Interviewer: This site on a CHAP domain-containing protein mixes greasy side chains with polar groups, so a binder must cover the former without stranding the latter away from water.

The target sequence is: MRNQAITKRCRWRLSVLALTALGAAGCGPTLEPPQVEPRYSGVFLDITGPNPSRPTFLYDGAQCVPYARLVSGIELYGDAYSWWDGAAGRYQRGPLPAPGAVLVLSQTDRLRSGHVAVVSQVLNSREILVSHANWIPGQVLENQAVFDASPNNDWTMPRFYNLEHQVYGSIYPAHGFIYNVAAQGSLPPLVSGLTP

The starting nanobody is: QVQLQESGGGLVQPGGSLRLSCAASGFTSNFGVMSWVRQAPGEGREWVSDIVLTYGKTFYADSVKGRFTIARDNVKNTLYLLMDSLKSDDTAVYYCARYRFPLSRGRVSAIDHWGQGTQVTVSS

This is the structural model for those sequences.
Amino acid sequence: MRNQAITKRCRWRLSVLALTALGAAGCGPTLEPPQVEPRYSGVFLDITGPNPSRPTFLYDGAQCVPYARLVSGIELYGDAYSWWDGAAGRYQRGPLPAPGAVLVLSQTDRLRSGHVAVVSQVLNSREILVSHANWIPGQVLENQAVFDASPNNDWTMPRFYNLEHQVYGSIYPAHGFIYNVAAQGSLPPLVSGLTP
Amino acid sequence: QVQLQESGGGLVQPGGSLRLSCAASGFTSNFGVMSWVRQAPGEGREWVSDIVLTYGKTFYADSVKGRFTIARDNVKNTLYLLMDSLKSDDTAVYYCARYRFPLSRGRVSAIDHWGQGTQVTVSS
Repeated sequence: MRNQAITKRCRWRLSVLALTALGAAGCGPTLEPPQVEPRYSGVFLDITGPNPSRPTFLYDGAQCVPYARLVSGIELYGDAYSWWDGAAGRYQRGPLPAPGAVLVLSQTDRLRSGHVAVVSQVLNSREILVSHANWIPGQVLENQAVFDASPNNDWTMPRFYNLEHQVYGSIYPAHGFIYNVAAQGSLPPLVSGLTP
Repeated sequence: QVQLQESGGGLVQPGGSLRLSCAASGFTSNFGVMSWVRQAPGEGREWVSDIVLTYGKTFYADSVKGRFTIARDNVKNTLYLLMDSLKSDDTAVYYCARYRFPLSRGRVSAIDHWGQGTQVTVSS
């Protein structure tokens, strides 16, 4: 993966301050992963009020599952947390991102239905862009940055970039990725309609 | 930044065929849903066809099913509308378009990027 001099800023900036906030009786030297600068260039909708040039749109039924299904072509249903088990025997699953794959977040107290997001771009081993609905209620976000904070880079501990506060948010545990590729010993295809 | 340029319109006899092209640039990903929309003289814009860019699923208005085919050339980043068995009712300016929100596909009001349009005239 790319090894850039960009890590210089991360070594000397807020990452060090965050470690000292743990109350470890001082600032020791830290060896942290390179800080990921936001590469968010997608459409951001202002949901806090009307904006004539950037109107706030609220989709009826703008939920993460119907969006992911339409955009990825992965024909799974039900609440987002059920997609991981629902893919077994139907779609390949794995720990690594790929364009068009669906990242499946685990059900938690803070995310009772789980969540699904479609990978739009893989930037490096720890950074992707995702497109998904209802992360911000009623919005579709395109190209939101996600950073993998897991120690082993297995995408079990993603953090989503919060554009309003311009920081990565807290960890949302994840199962991994579902690919639009039939599983071995495949079920019949679920695709219908005309091909291009 | 997104730019859409249609071409391929013209005058054709009933029963004839045309291929419309839309050159697309400025996309940041292969995500989204693109559309062909038409506007006949003195009428509102009418949805014609959609294609999902990631895997190629297509949708058609009932008025064009079986006669029109939407397609995309991923290498050239070009959207096509292949029109067969043309009728006088198909006379319109045809627009290439992109939806702001894919779940609103099929709704002309959900389109945020338009091409300039290309005239198709089917003379009887």

How are its variants compared?

Designer: Structures, and whether a swap strengthens, weakens or preserves binding, are computed rather than measured. Each design is compared with the baseline, the best so far. Nanobody numbering is sequential, not by an antibody scheme.

Interviewer: F101N replaces a CDR3 ring that rests against the target's Phe57, Tyr59 and Val140. Is this variant predicted to bind more tightly than the start?

Designer: Yes, more tightly, and it becomes the baseline. The binder shifts, and Asn101 keeps only the Val140 contact. Lost contacts don't explain a gain, though asparagine may allow a better overall fit.

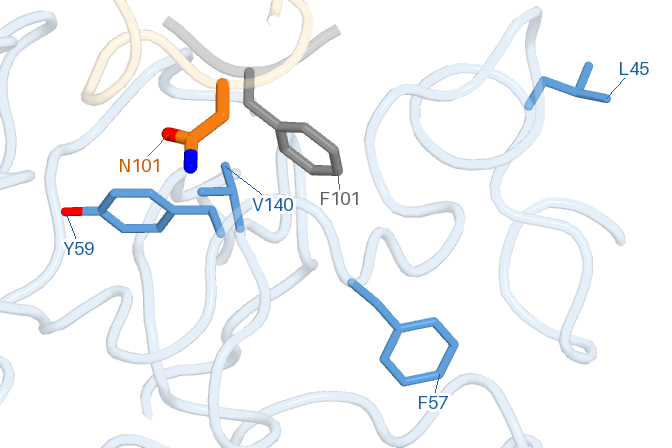
F101N, with the old side chain gray, the new one orange, and target Phe57, Tyr59 and Val140 blue. Dashes in these pictures mark polar contacts in a single prediction; some don't hold up in repeat predictions, and the text doesn't count them.

Interviewer: L103F enlarges a CDR3 leucine lying against target Tyr59, Pro66 and Tyr67. Would it be preferred over the baseline?

Designer: No, the baseline is predicted to bind far better. The variant has no reliable placement, perhaps because a rigid ring cannot fit against this helix as leucine does.

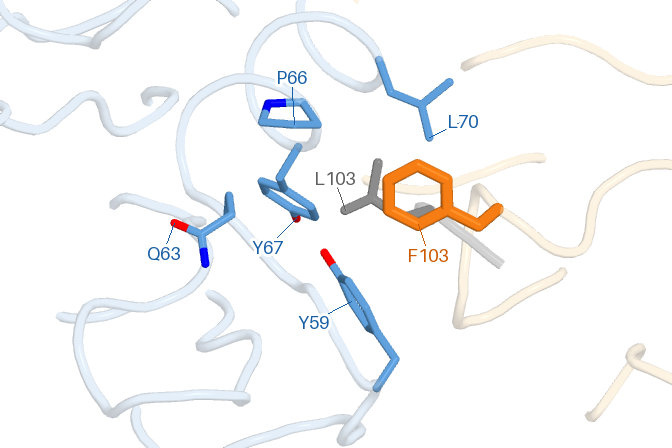
L103F beside target Tyr59, Pro66, Tyr67 and Leu70.

Interviewer: I51N changes a CDR2 residue with no consistent target contact. Does the binder attach better afterward?

Designer: No, it is expected to attach far less well, and no clear binding mode emerges. Contacts don't explain this; isoleucine may support the loop from within the nanobody.

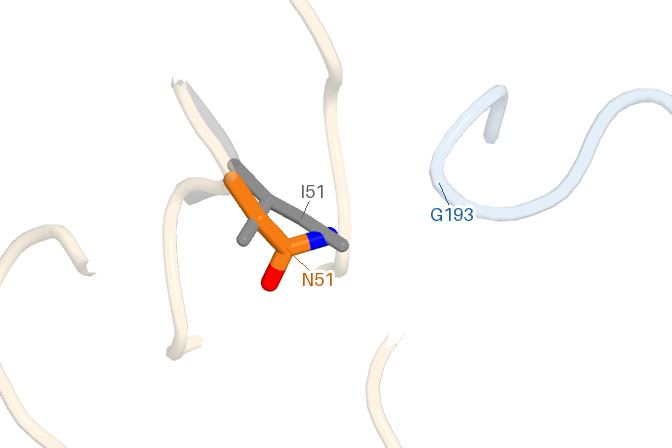
I51N laid onto the earlier design's pose, with target Gly193.

Interviewer: V52F enlarges a CDR2 valine that only grazes target Leu70 and Val71. Is it worth synthesizing for tighter binding?

Designer: No, it is predicted to bind worse. Phe52 meets Leu70, and the binder's Thr54 gains contact with target Gly100, but the pose moves. The added bulk may force a poorer fit.

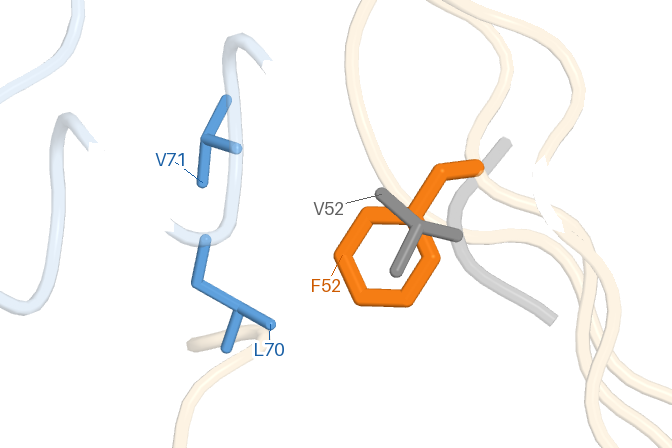
V52F beside target Leu70 and Val71.

Interviewer: V52M puts a flexible chain at that same lightly touching position. Does it bind more tightly than the baseline?

Designer: No, less tightly in the prediction. Met52 also rests on target Leu70, and again the binder shifts. Flexibility apparently doesn't make up for the extra size.

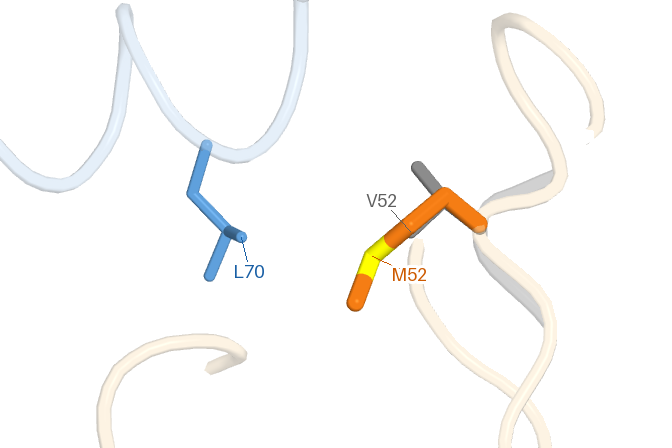
V52M with target Leu70, the old binder laid onto the new pose.

Interviewer: N101D turns the CDR3 amide against target Val140 into an acid. Would that be preferred for engaging the target?

Designer: No, computed binding is better for the baseline. The pose changes and Asp101 hardly reaches Val140. A charge is probably harder than a neutral amide to strip of water beside a greasy residue.

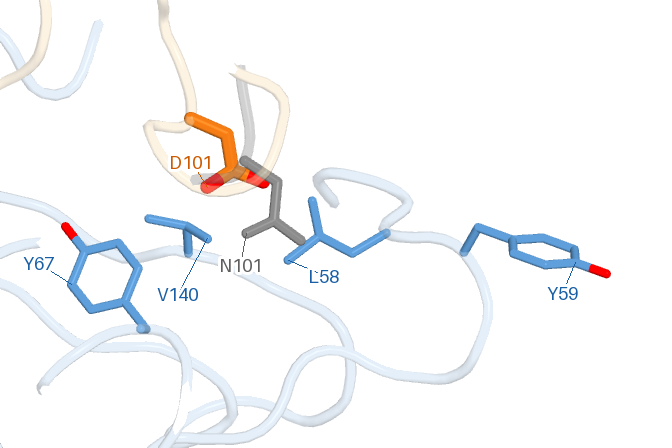
N101D with target Tyr59, Tyr67 and Val140.

Interviewer: Y55S, K57Q and R100S come together. In CDR2, Tyr55 hydrogen-bonds to the backbone of target Leu70 and covers Val71, Ser72 and Gly73, while Lys57 brushes target Ser192 and Gly193. CDR3's Arg100 skims target Pro52 and Arg54. Does attachment improve?

Designer: No, predicted attachment is far poorer, with no dependable pose. Losing tyrosine's ring and hydrogen bond is a plausible cause, but this design cannot separate the swaps.

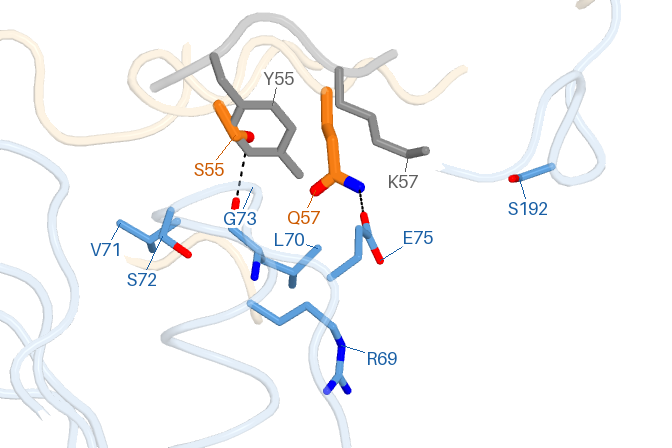
Y55S and K57Q with target Leu70, Val71, Ser72, Gly73 and Ser192.

Interviewer: P102L replaces the CDR3 proline nestled against target Tyr67 and Val71. Is that worth making?

Designer: No, it is expected to bind much worse, and its position on the target is uncertain. Proline restricts the backbone, so it may shape the loop while supplying a compact hydrophobic contact.

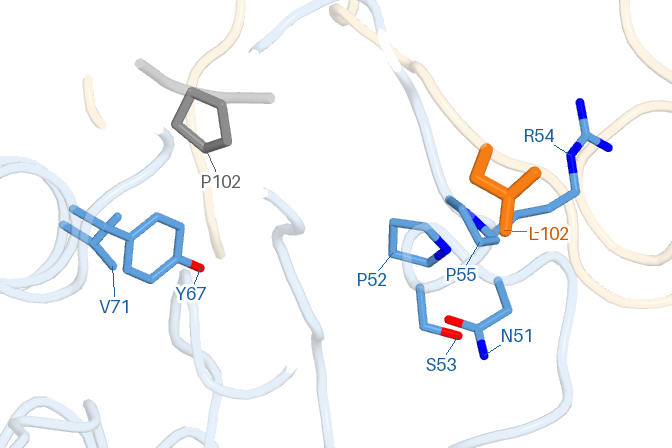
P102L laid onto the earlier design's pose, with target Tyr67 and Val71.

Interviewer: F59K exchanges a CDR2 ring touching target Leu70 for lysine. Is binding tighter?

Designer: No, modelled binding is far weaker, without a convincing pose. A flexible, charged side chain probably makes a poor substitute for a ring beside leucine.

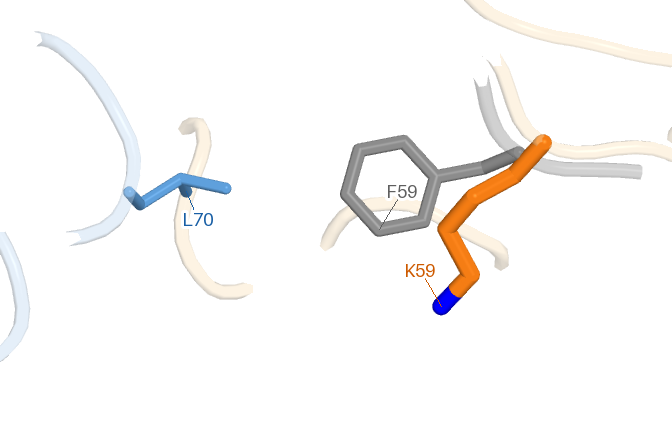
F59K beside target Leu70.

Interviewer: V52A trims the binder's valine at the edge of target Leu70 and Val71. Would this design be preferred?

Designer: No, the baseline is predicted to bind far better, and the variant finds no settled placement. Since phenylalanine and methionine also lose, valine's size and branching seem to suit this space.

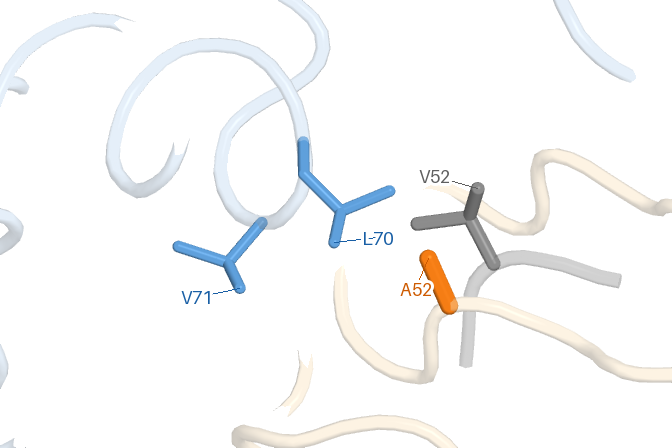
V52A beside target Leu70 and Val71.

Interviewer: F31I changes a CDR1 ring lying on target Val71, Val118, Ser120 and Ser131. Does the binder attach better than before?

Designer: Yes, it is predicted to attach better, and the swap joins the baseline. In a shifted pose, Ile31 keeps those contacts except Val118. A smaller hydrophobic group may sit more comfortably against these strands.

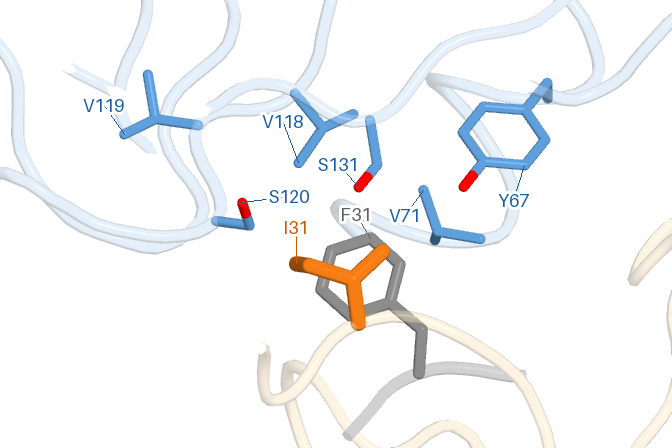
F31I with target Val71, Val118, Ser120 and Ser131.

Interviewer: N101H puts a ring where the binder's asparagine meets target Val140. Is it worth synthesizing?

Designer: No, predicted binding is worse. His101 touches target Tyr59 as well as Val140, but the binder moves and its Arg98 loses a salt bridge to target Glu142. That loss may outweigh the local gain.

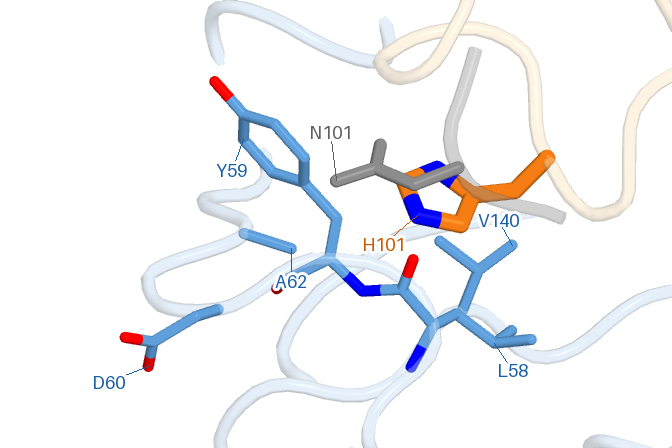
N101H with target Tyr59 and Val140.

Interviewer: T28P, S29G and T54L are combined. In CDR1, Thr28 has no stable contact, and Ser29 lightly touches target Ser120, Ser131, Glu142 and Asn143. CDR2's Thr54 hydrogen-bonds to the backbone of target Val71. Does this design bind more tightly?

Designer: Yes, more tightly by prediction, and all three swaps carry forward. The pose adjusts: Pro28 rests on target Asn143, Gly29 grazes target Ser120, and Leu54 lies against target Ser72 and Gly100. New packing may repay the lost hydrogen bond, but no single swap can take the credit.

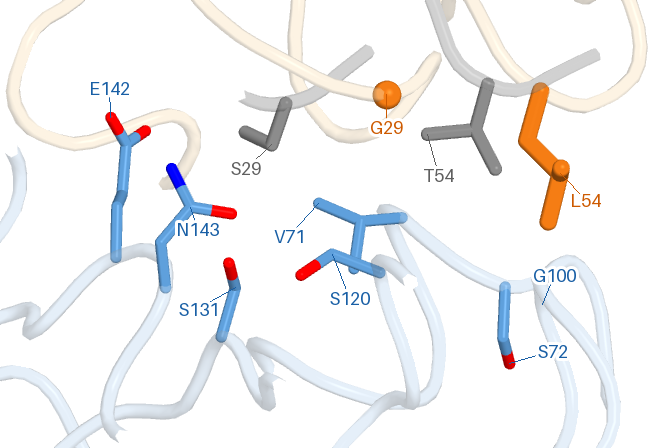
T54L and S29G with target Val71, Ser72, Gly100, Ser120 and Asn143.

Interviewer: Consider L54H, F59M and L103H. The binder's Leu54 touches target Ser72 and Gly100, its Phe59 now lacks a steady contact, and its Leu103 sits against target Ala62, Pro66, Tyr67 and Leu70. Would this combination be preferred?

Designer: No, the baseline's predicted binding is far better, and the variant cannot be placed with confidence. Polar histidine may suit Leu103's hydrophobic patch poorly, though either other swap could contribute.

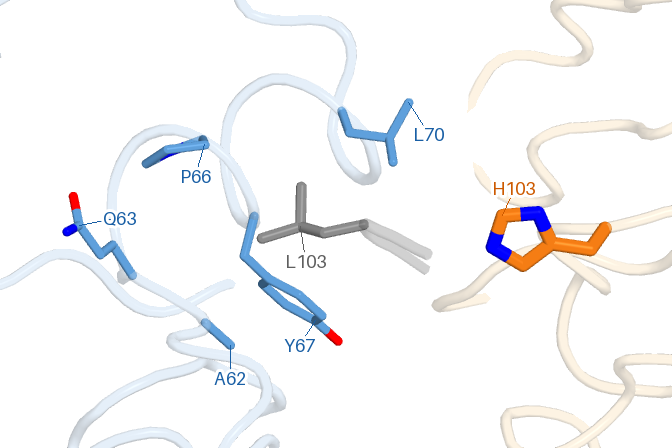
L103H laid onto the earlier design's pose, with target Ala62, Pro66, Tyr67 and Leu70.

Interviewer: L54Q, N101Y and D112L change the leucine on target Ser72 and Gly100, the asparagine on target Val140, and a CDR3 aspartate with no lasting target contact. Does the binder attach better?

Designer: No, it is expected to attach far less well, with no trustworthy pose. Tyrosine could be too bulky, consistent with phenylalanine and histidine trailing asparagine there, but its effect isn't isolated.

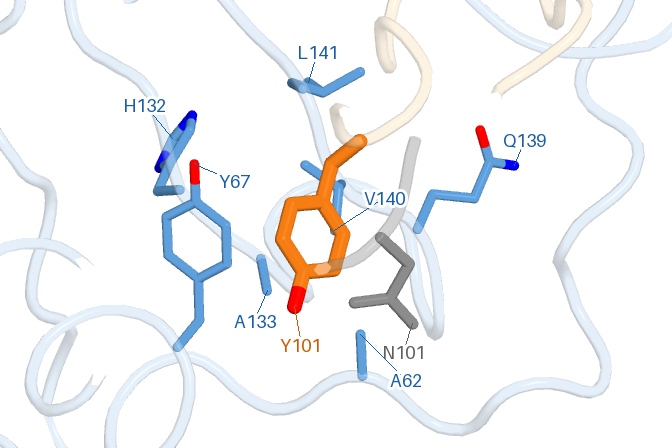
N101Y laid onto the earlier design's pose, with target Tyr67, Gln139 and Val140.

Interviewer: Which design comes out best overall?

Designer: The one carrying T28P, S29G, F31I, T54L and F101N. It is predicted to bind far better than the start, with a confidently modelled interface.

Its sequence is: QVQLQESGGGLVQPGGSLRLSCAASGFPGNIGVMSWVRQAPGEGREWVSDIVLLYGKTFYADSVKGRFTIARDNVKNTLYLLMDSLKSDDTAVYYCARYRNPLSRGRVSAIDHWGQGTQVTVSS

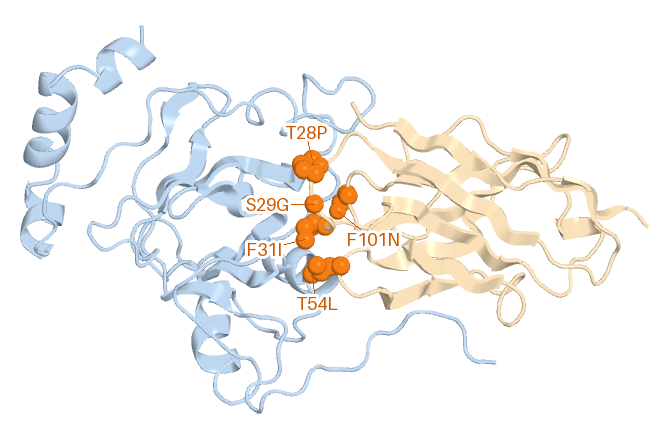
The final complex, with the target pale blue, the binder pale orange, and side chains that differ from the start as orange spheres.

Interviewer: What does this target want from a binder?

Designer: The predictions favor closely fitted hydrophobic cover for the target helix bearing Pro66, Tyr67, Leu70 and Val71. The binder supplies it through Val52, Pro102 and Leu103, with Tyr55 adding a ring and a backbone hydrogen bond. At binder position 31, isoleucine is favored over phenylalanine against target Val71 and Ser120.

Beside target Val140, they favor a small neutral amide at binder position 101, while the binder's Arg98 pairs with target Glu142. The binder's Pro28 and Leu54 add packing, though they are supported only as a group with Gly29.

Within the binder, the predictions argue against enlarging or shrinking Val52, putting a ring or an acid at 101, and replacing Pro102 or Leu103 with something bulkier. They also favor keeping Ile51 and Phe59 hydrophobic, although neither steadily touches the target in the final model.